Changing a minibinder against GspH

The target is general secretion pathway protein GspH from Halieaceae, possibly a single domain of it.

Target sequence: MTVVGIVLAVSVPASIRFYESMQYRQAIRDTVTLLAAARHRAVSTGEAQDVVINPQRRLVVLGKERRKLPKTVEIVVNTAREVNREDAGVIRFYPEGGSSGGGLDIERPGVGGVAIKVDWLLGSVSHEAYDFD

Starting minibinder, 92 residues: SKEIKKNLKEIKKLIEIFKKYKEKYKDKKDSFIYRYAKRKYRFFKREYEAAEKLFNEGFSNEELLKRQVRILKEEAEEAVKELIEEEKEENQ

Co-folded model of the target and the binder:
């Protein structure tokens, strides 16, 4: 067994996990940023704003703005309204404040996840990490 | 307020509909109807309990609570309509 073979066997898997961790954190930031933008836009425009979250397609949409989330995460939605048969959820932000409530989980299988929550009364966006088990 | 209490009672009735559908289809856990009913039961039950707590404790901005409880009821009504309509389509 060569030293080169041992180094490659350890280094490549570690690099992949770091890259996946970066993608995971970016997916969380992108989603939270889009929800916050929807809340702000509802207030500034005076029109309700809908964020559609499609877990099967890993897609988060606000109007013309689309964010595709990486294949390395899984998404679970919990919302009042759903659209289409793919269990896509809708979070609506109202111009007077407040929202339809709910949220989504962004998960790394076997590692853990983040629950992103939207307050139904005030419309504020928060998130909290959790571990599996 | 009288309106908040009325709407909370109506939300509670709508939650029972989700519960009935969840139980009706519990042997078909992969079905859309079961998964939808289960998700909506959990969602609306949790939001109802939060709203009821705020109502009983007295929330300082009563007009905001009144508006949001009305919206919560309307969303529960729409979710029940969607559930019933989906069941009809599957029976056709």

All structures and binding effects described here are computed predictions, and none is a measurement.

1. Each variant changes the binder of the parent, the best design so far, initially the starting sequence. This one has arginine in place of Phe44, glutamate in place of Ala50 and leucine in place of Arg67. Phe44 rests on target Ala80, Ala50 grazes Trp120, and Arg67 meets Glu96 and hydrogen-bonds to the Gly97 backbone. Does the variant gain or lose affinity? Prediction: It loses a great deal, and no reliable complex emerges. Placing charges beside nonpolar groups may hurt, as may losing the hydrogen bond, but the effects cannot be separated.

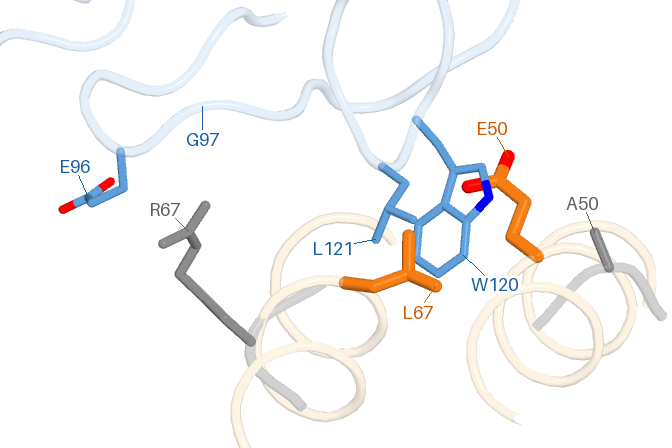
Leu67 and Glu50 overlaid on the parent's pose near target Glu96, Gly97 and Trp120, with old side chains gray, new ones orange and target residues blue. Here and below, any dashes link polar atoms that lie close in one sampled model; the text follows the consensus of the predictions, so the two can differ.

2. Phe43, on the binder's second helix, lies against target Asn78, Thr79, Ala80, Gly101 and Gly102. Does tyrosine in place of Phe43 make a better binder? Prediction: No, a far worse one, with an uncertain placement. Only a hydroxyl is added, which suggests that the ring fits too closely against the target to accommodate it.

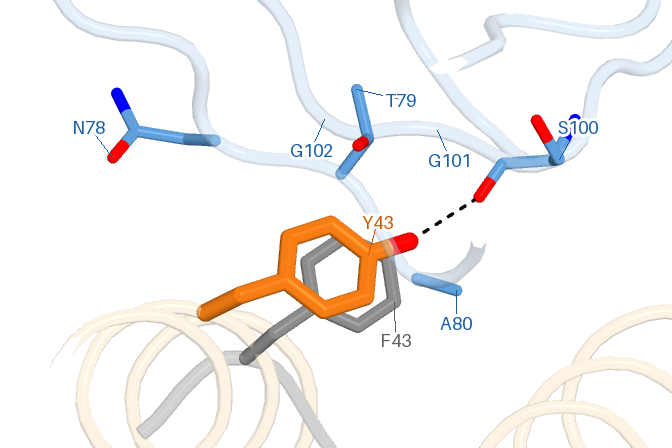
Tyrosine in place of Phe43, beside target Asn78 to Ala80 and Ser100 to Gly102.

3. Take tyrosine in place of Phe43 with leucine in place of Ala51. The phenylalanine covers the target's Ala80 and glycine patch, and the alanine touches target Trp120. Is the pair beneficial, detrimental or neutral? Prediction: Strongly detrimental, with no dependable binding arrangement. Tyr43 alone could account for this, so little can be said of Leu51.

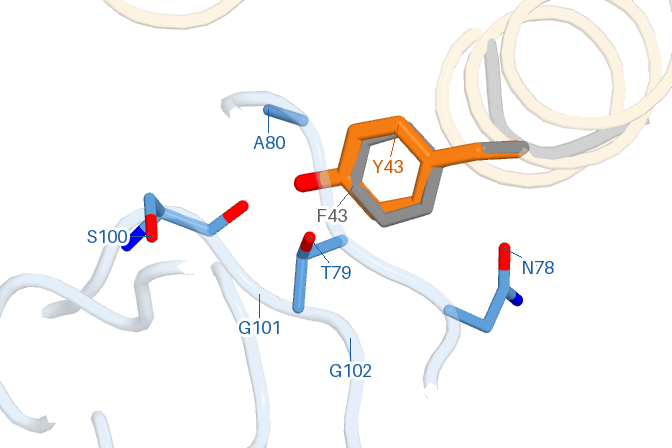
Tyr43 overlaid on the parent's pose, near target Asn78 to Ala80 and Ser100 to Gly102.

4. Lys40 hydrogen-bonds to the target's Thr79 backbone, touches Ala80 and forms a salt bridge with Glu82. Glu75, on the binder's third helix, contacts target Ala80 and Ser100 and hydrogen-bonds to Tyr94. How do phenylalanine in place of Lys40 and histidine in place of Glu75 affect binding? Prediction: Very negatively, most likely. The new contacts are unresolved, but exchanging two flexible, charged side chains for rings plausibly disrupts polar pairings on both helices.

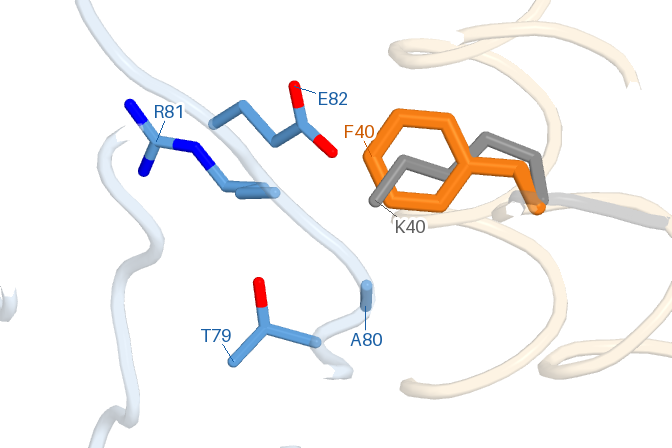
Phe40 overlaid on the parent's pose, near target Thr79 to Glu82.

5. Arg39 forms salt bridges with target Glu82 and Asp87, one helical turn from where Phe43 covers the glycine patch. With phenylalanine in place of Arg39 and leucine in place of Phe43, does affinity rise or fall? Prediction: It falls sharply, and the binder cannot be placed with confidence. Phenylalanine cannot pair with acids and leucine lacks a flat face, so either change could be responsible.

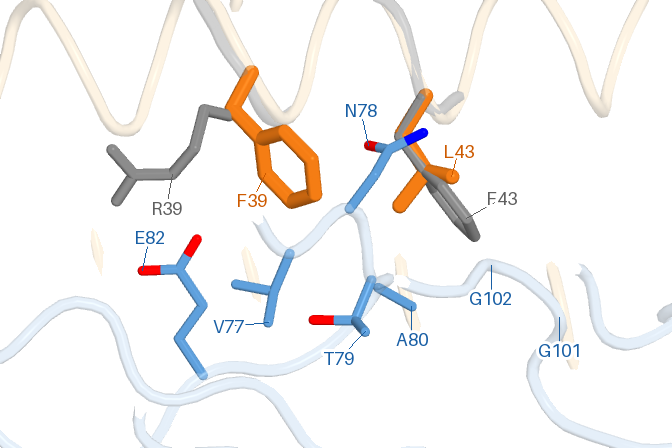
Phe39 and Leu43 overlaid on the parent's pose, near target Ala80, Glu82, Gly101 and Gly102.

6. Try leucine in place of Phe43, the ring over the target's glycines, with phenylalanine in place of Glu47, which leans on target Trp120. Is this a better binder? Prediction: No, a worse one, though by less than the preceding variants. Its position is uncertain. A ring near Trp120 might partly offset the one removed, but Phe47 is never tried alone.

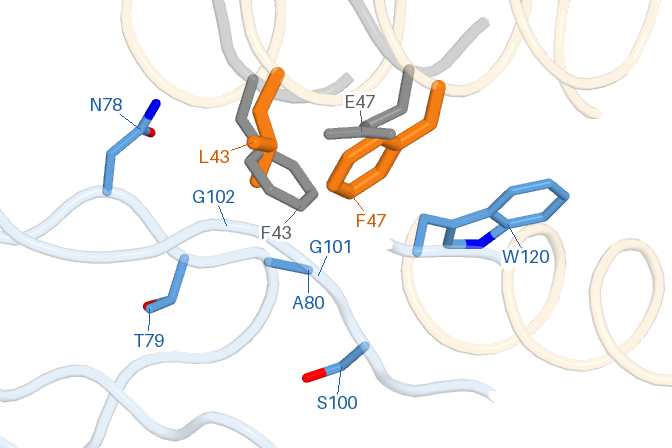
Leu43 and Phe47, with target Asn78 to Ala80, Gly101, Gly102 and Trp120.

7. Phe59, in a binder loop, and Leu64 both touch target Leu121. Gln68 lies against target Trp120 and Leu121 and hydrogen-bonds to the backbones of Ser99 and Trp120. Which label suits leucine in place of Phe59, tryptophan in place of Leu64 and threonine in place of Gln68: beneficial, detrimental or neutral? Prediction: Highly detrimental, leaving no trustworthy model of the complex. All three reshape the surface around Leu121, and threonine is probably too short to keep glutamine's bonds.

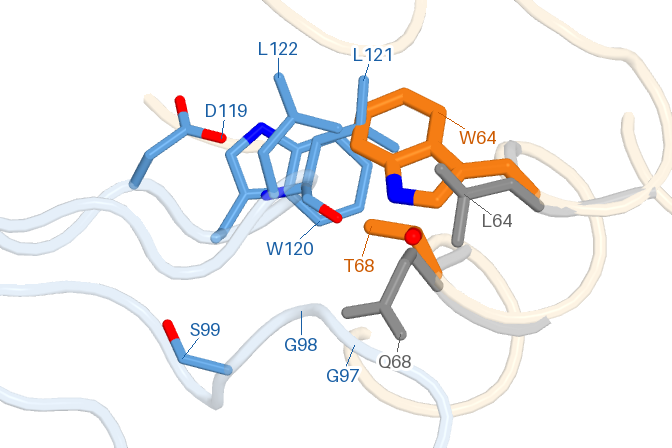
Thr68 and Trp64 overlaid on the parent's pose, near target Ser99, Trp120 and Leu121.

8. What is the impact of asparagine in place of Gln68 alone, the residue that bonds to the target backbone at Ser99 and Trp120? Prediction: Negative, most likely, and the docking is in doubt. Asparagine keeps the amide but is one carbon shorter, so reach seems to matter as well as chemistry.

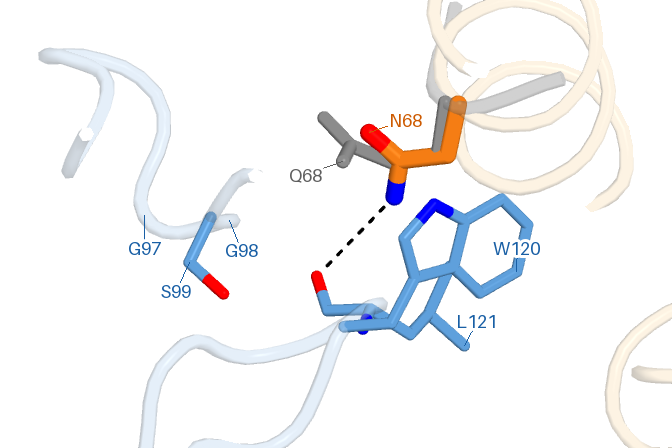
Asparagine in place of Gln68, beside target Gly97 to Ser99, Trp120 and Leu121.

9. Arg35 forms a salt bridge with target Asp87, while Phe43 spans Asn78 to Ala80 and the two glycines. With serine in place of Arg35 and alanine in place of Phe43, is affinity gained or lost? Prediction: Much is lost, and no convincing pose remains. The variant gives up a charge pair and a broad contact surface together, and both losses may contribute.

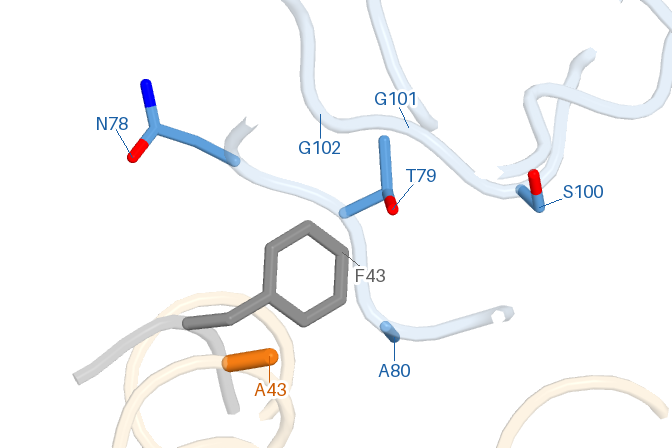
Alanine in place of Phe43, beside target Asn78 to Ala80 and Ser100 to Gly102.

10. Lys40 reaches target Thr79, Ala80 and Glu82. Does tyrosine in place of Lys40 improve the binder? Prediction: No, it makes it far worse, with no well-defined complex. Tyrosine removes the positive charge and adds a rigid ring that may fit poorly against this target loop. The variant cannot distinguish those explanations.

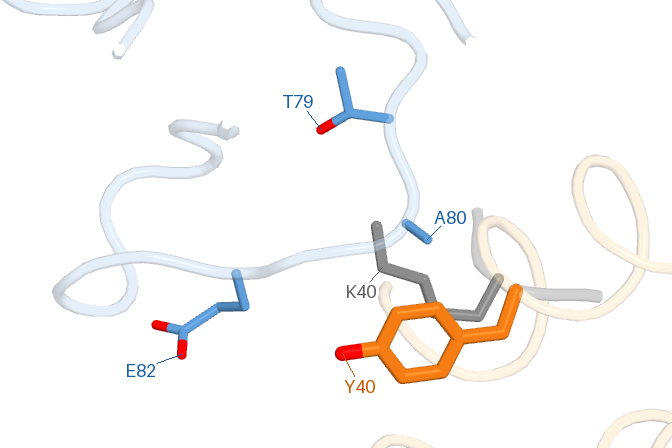
Tyrosine in place of Lys40, beside target Thr79, Ala80 and Glu82.

11. Consider alanine in place of Phe44, valine in place of Ile71 and aspartate in place of Glu75. Phe44 touches target Ala80, Ile71 touches Tyr94, and Glu75 contacts both as well as Ser100. Beneficial, detrimental or neutral? Prediction: Severely detrimental, and the contacts cannot be trusted. Every change shortens a side chain, probably leaving gaps around target Ala80 and Tyr94.

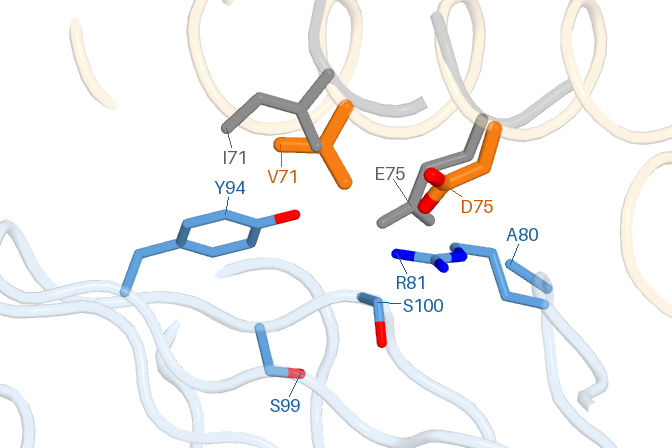
Asp75 and Val71 overlaid on the parent's pose, near target Ala80, Tyr94 and Ser100.

12. Ala50, on the binder's second helix, only brushes target Trp120. How would you describe the impact of serine in place of Ala50? Prediction: Strongly positive, most likely, and this variant becomes the parent. Ser50 hydrogen-bonds to Trp120. The hydroxyl appears to turn a marginal contact into a specific one while adding very little bulk.

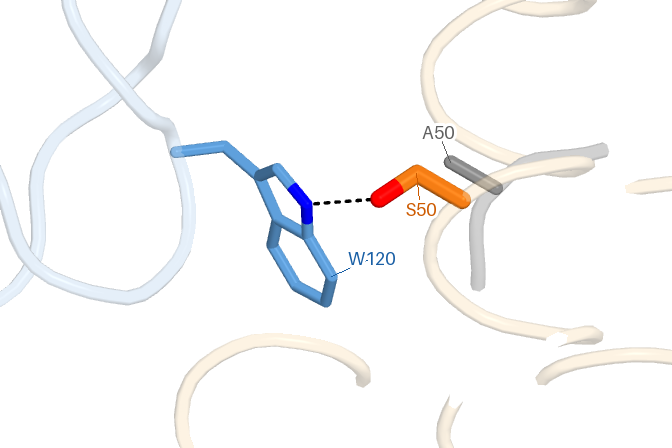
Serine in place of Ala50, beside target Trp120.

13. In the Ser50 parent, Lys40 bonds to the target's Thr79 backbone and Glu82, Phe59 touches target Leu121, and Glu86 pairs with target Arg85. Does affinity rise or fall with methionine in place of Lys40, valine in place of Phe59 and serine in place of Glu86? Prediction: It falls steeply, and the binding mode is unclear. Two salt bridges go and a nonpolar side chain shrinks, but none can be blamed individually.

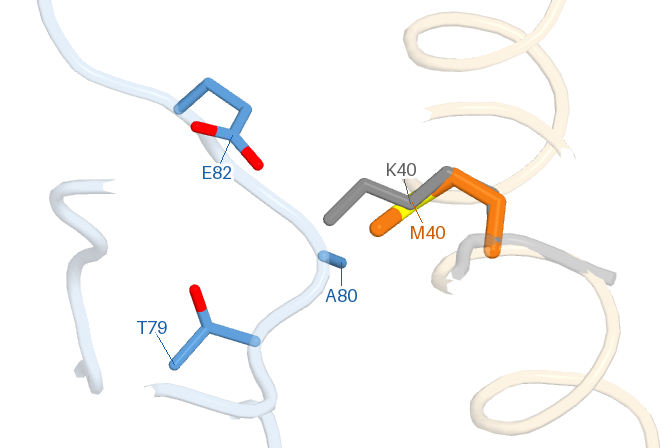
Methionine in place of Lys40, beside target Thr79, Ala80 and Glu82.

14. Lys40 pairs with the target's Glu82 and bonds to the Thr79 backbone. The binder's own Glu82, on its third helix, scarcely touches that target glutamate. Do leucine in place of Lys40 and phenylalanine in place of binder Glu82 make a better binder? Prediction: Yes, and both join Ser50 in the new parent. Leu40 rests on target Ala80, and Phe82 on target Glu82 and Arg85. Binder Arg39 takes over the Thr79 hydrogen bond but loses its salt bridge with Asp87. Added packing and the removal of an acid facing another acid may explain the gain, though neither change is isolated. Position 40 evidently can do without a charge in this setting.

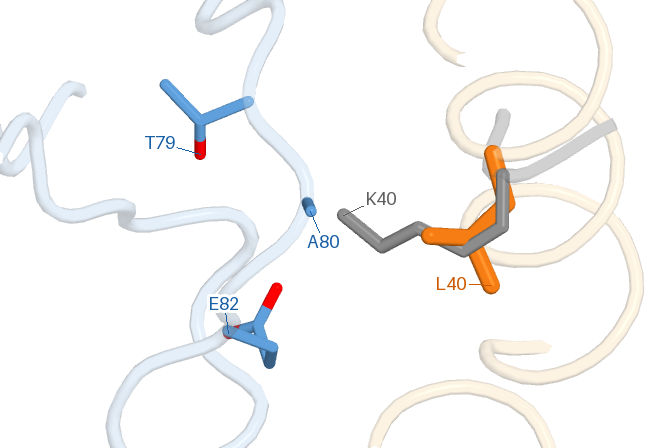
Leucine in place of Lys40, beside target Thr79, Ala80 and Glu82.

15. Phe44 touches target Ala80, Ile71 touches target Tyr94, and Leu72 has no lasting contact with the target. Are tryptophan in place of Phe44, tyrosine in place of Ile71 and methionine in place of Leu72 beneficial, detrimental or neutral? Prediction: Beneficial, and all three are carried forward. Trp44 keeps the Ala80 contact and hydrogen-bonds to its backbone. Tyr71 lies against target Tyr94 and Glu96, bonding to the latter, and Met72 reaches Trp120. Binder Arg39 returns from Thr79 to Asp87. Longer reach and rings that donate hydrogen bonds probably help, but the credit belongs to the set.

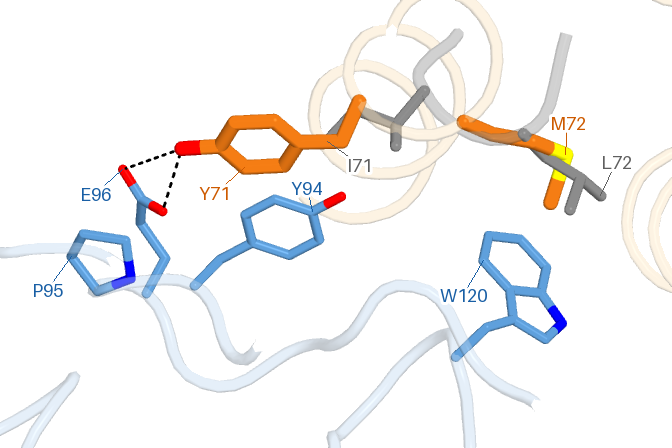
Tyr71 and Met72, with target Tyr94, Pro95, Glu96 and Trp120.

16. In this parent, Phe43 covers target Asn78 to Ala80, Gly101 and Gly102. What impact does isoleucine in place of Phe43 have? Prediction: Very negative, most likely, so the parent stays. Ile43 keeps the contacts with Asn78 to Ala80 but loses both glycines, and binder Arg39 loses its salt bridge with Asp87. Glycines leave the backbone exposed, and a flat ring probably covers it better than a short, branched side chain.

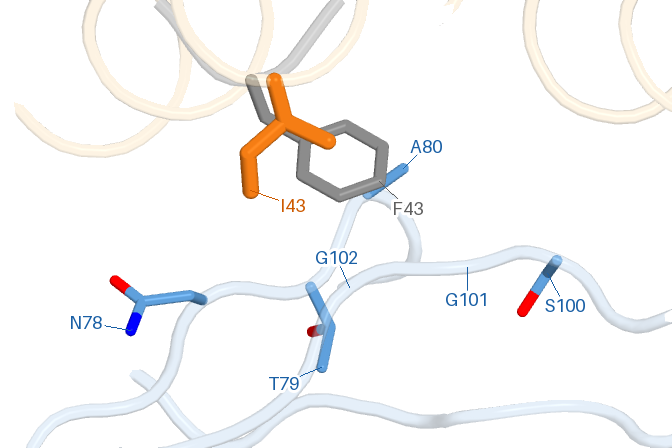
Isoleucine in place of Phe43, beside target Asn78 to Ala80 and Ser100 to Gly102.

The best design overall is variant 15, carrying Leu40, Trp44, Ser50, Tyr71, Met72 and Phe82. It is predicted to bind far better than the starting design, through a confidently modelled interface.

Final sequence: SKEIKKNLKEIKKLIEIFKKYKEKYKDKKDSFIYRYAKRLYRFWKREYESAEKLFNEGFSNEELLKRQVRYMKEEAEEAVKFLIEEEKEENQ

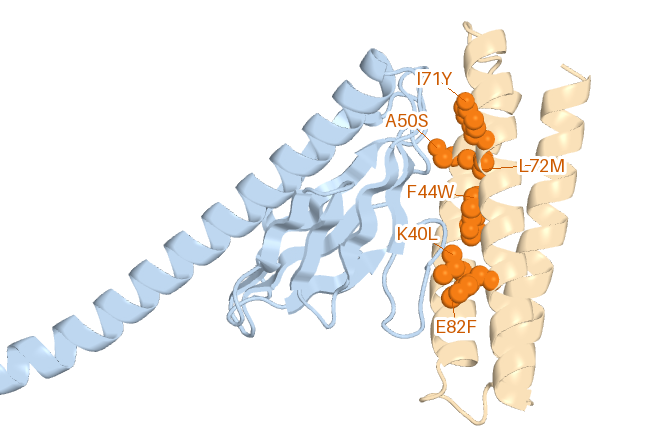
The whole final complex, with the target pale blue, the binder pale orange and side chains that differ from the start as orange spheres.

The predictions favor phenylalanine at binder position 43, over the target's Asn78 to Ala80 and Gly101 to Gly102. Around target Trp120 and Leu121, they favor a small hydrogen-bonding serine at 50 and the full reach of glutamine at 68, alongside nonpolar Ala51, Leu54, Phe59, Leu64, Leu65 and Met72. Leucine at 40 and tryptophan at 44 suit target Ala80, tyrosine at 71 suits Tyr94 and Glu96, and phenylalanine at 82 suits the loop from Glu82 to Asn84, although these four and Met72 are supported only in combination.

The favored design also matches the target's charges. Binder Arg35 and Arg39 pair with target Asp87, Arg39 also with Glu82, and Arg67 with Glu96. Binder Glu75 pairs with target Arg81 and Arg92, and binder Glu86 and Glu90 with Arg85.

The predictions argue most clearly against tyrosine or isoleucine at 43, tyrosine at 40 and a shorter amide at 68. With less certainty, they discourage any other replacement of Phe43, shrinking the side chains around target Ala80, Tyr94 and Leu121, and removing salt bridges without adding new contacts.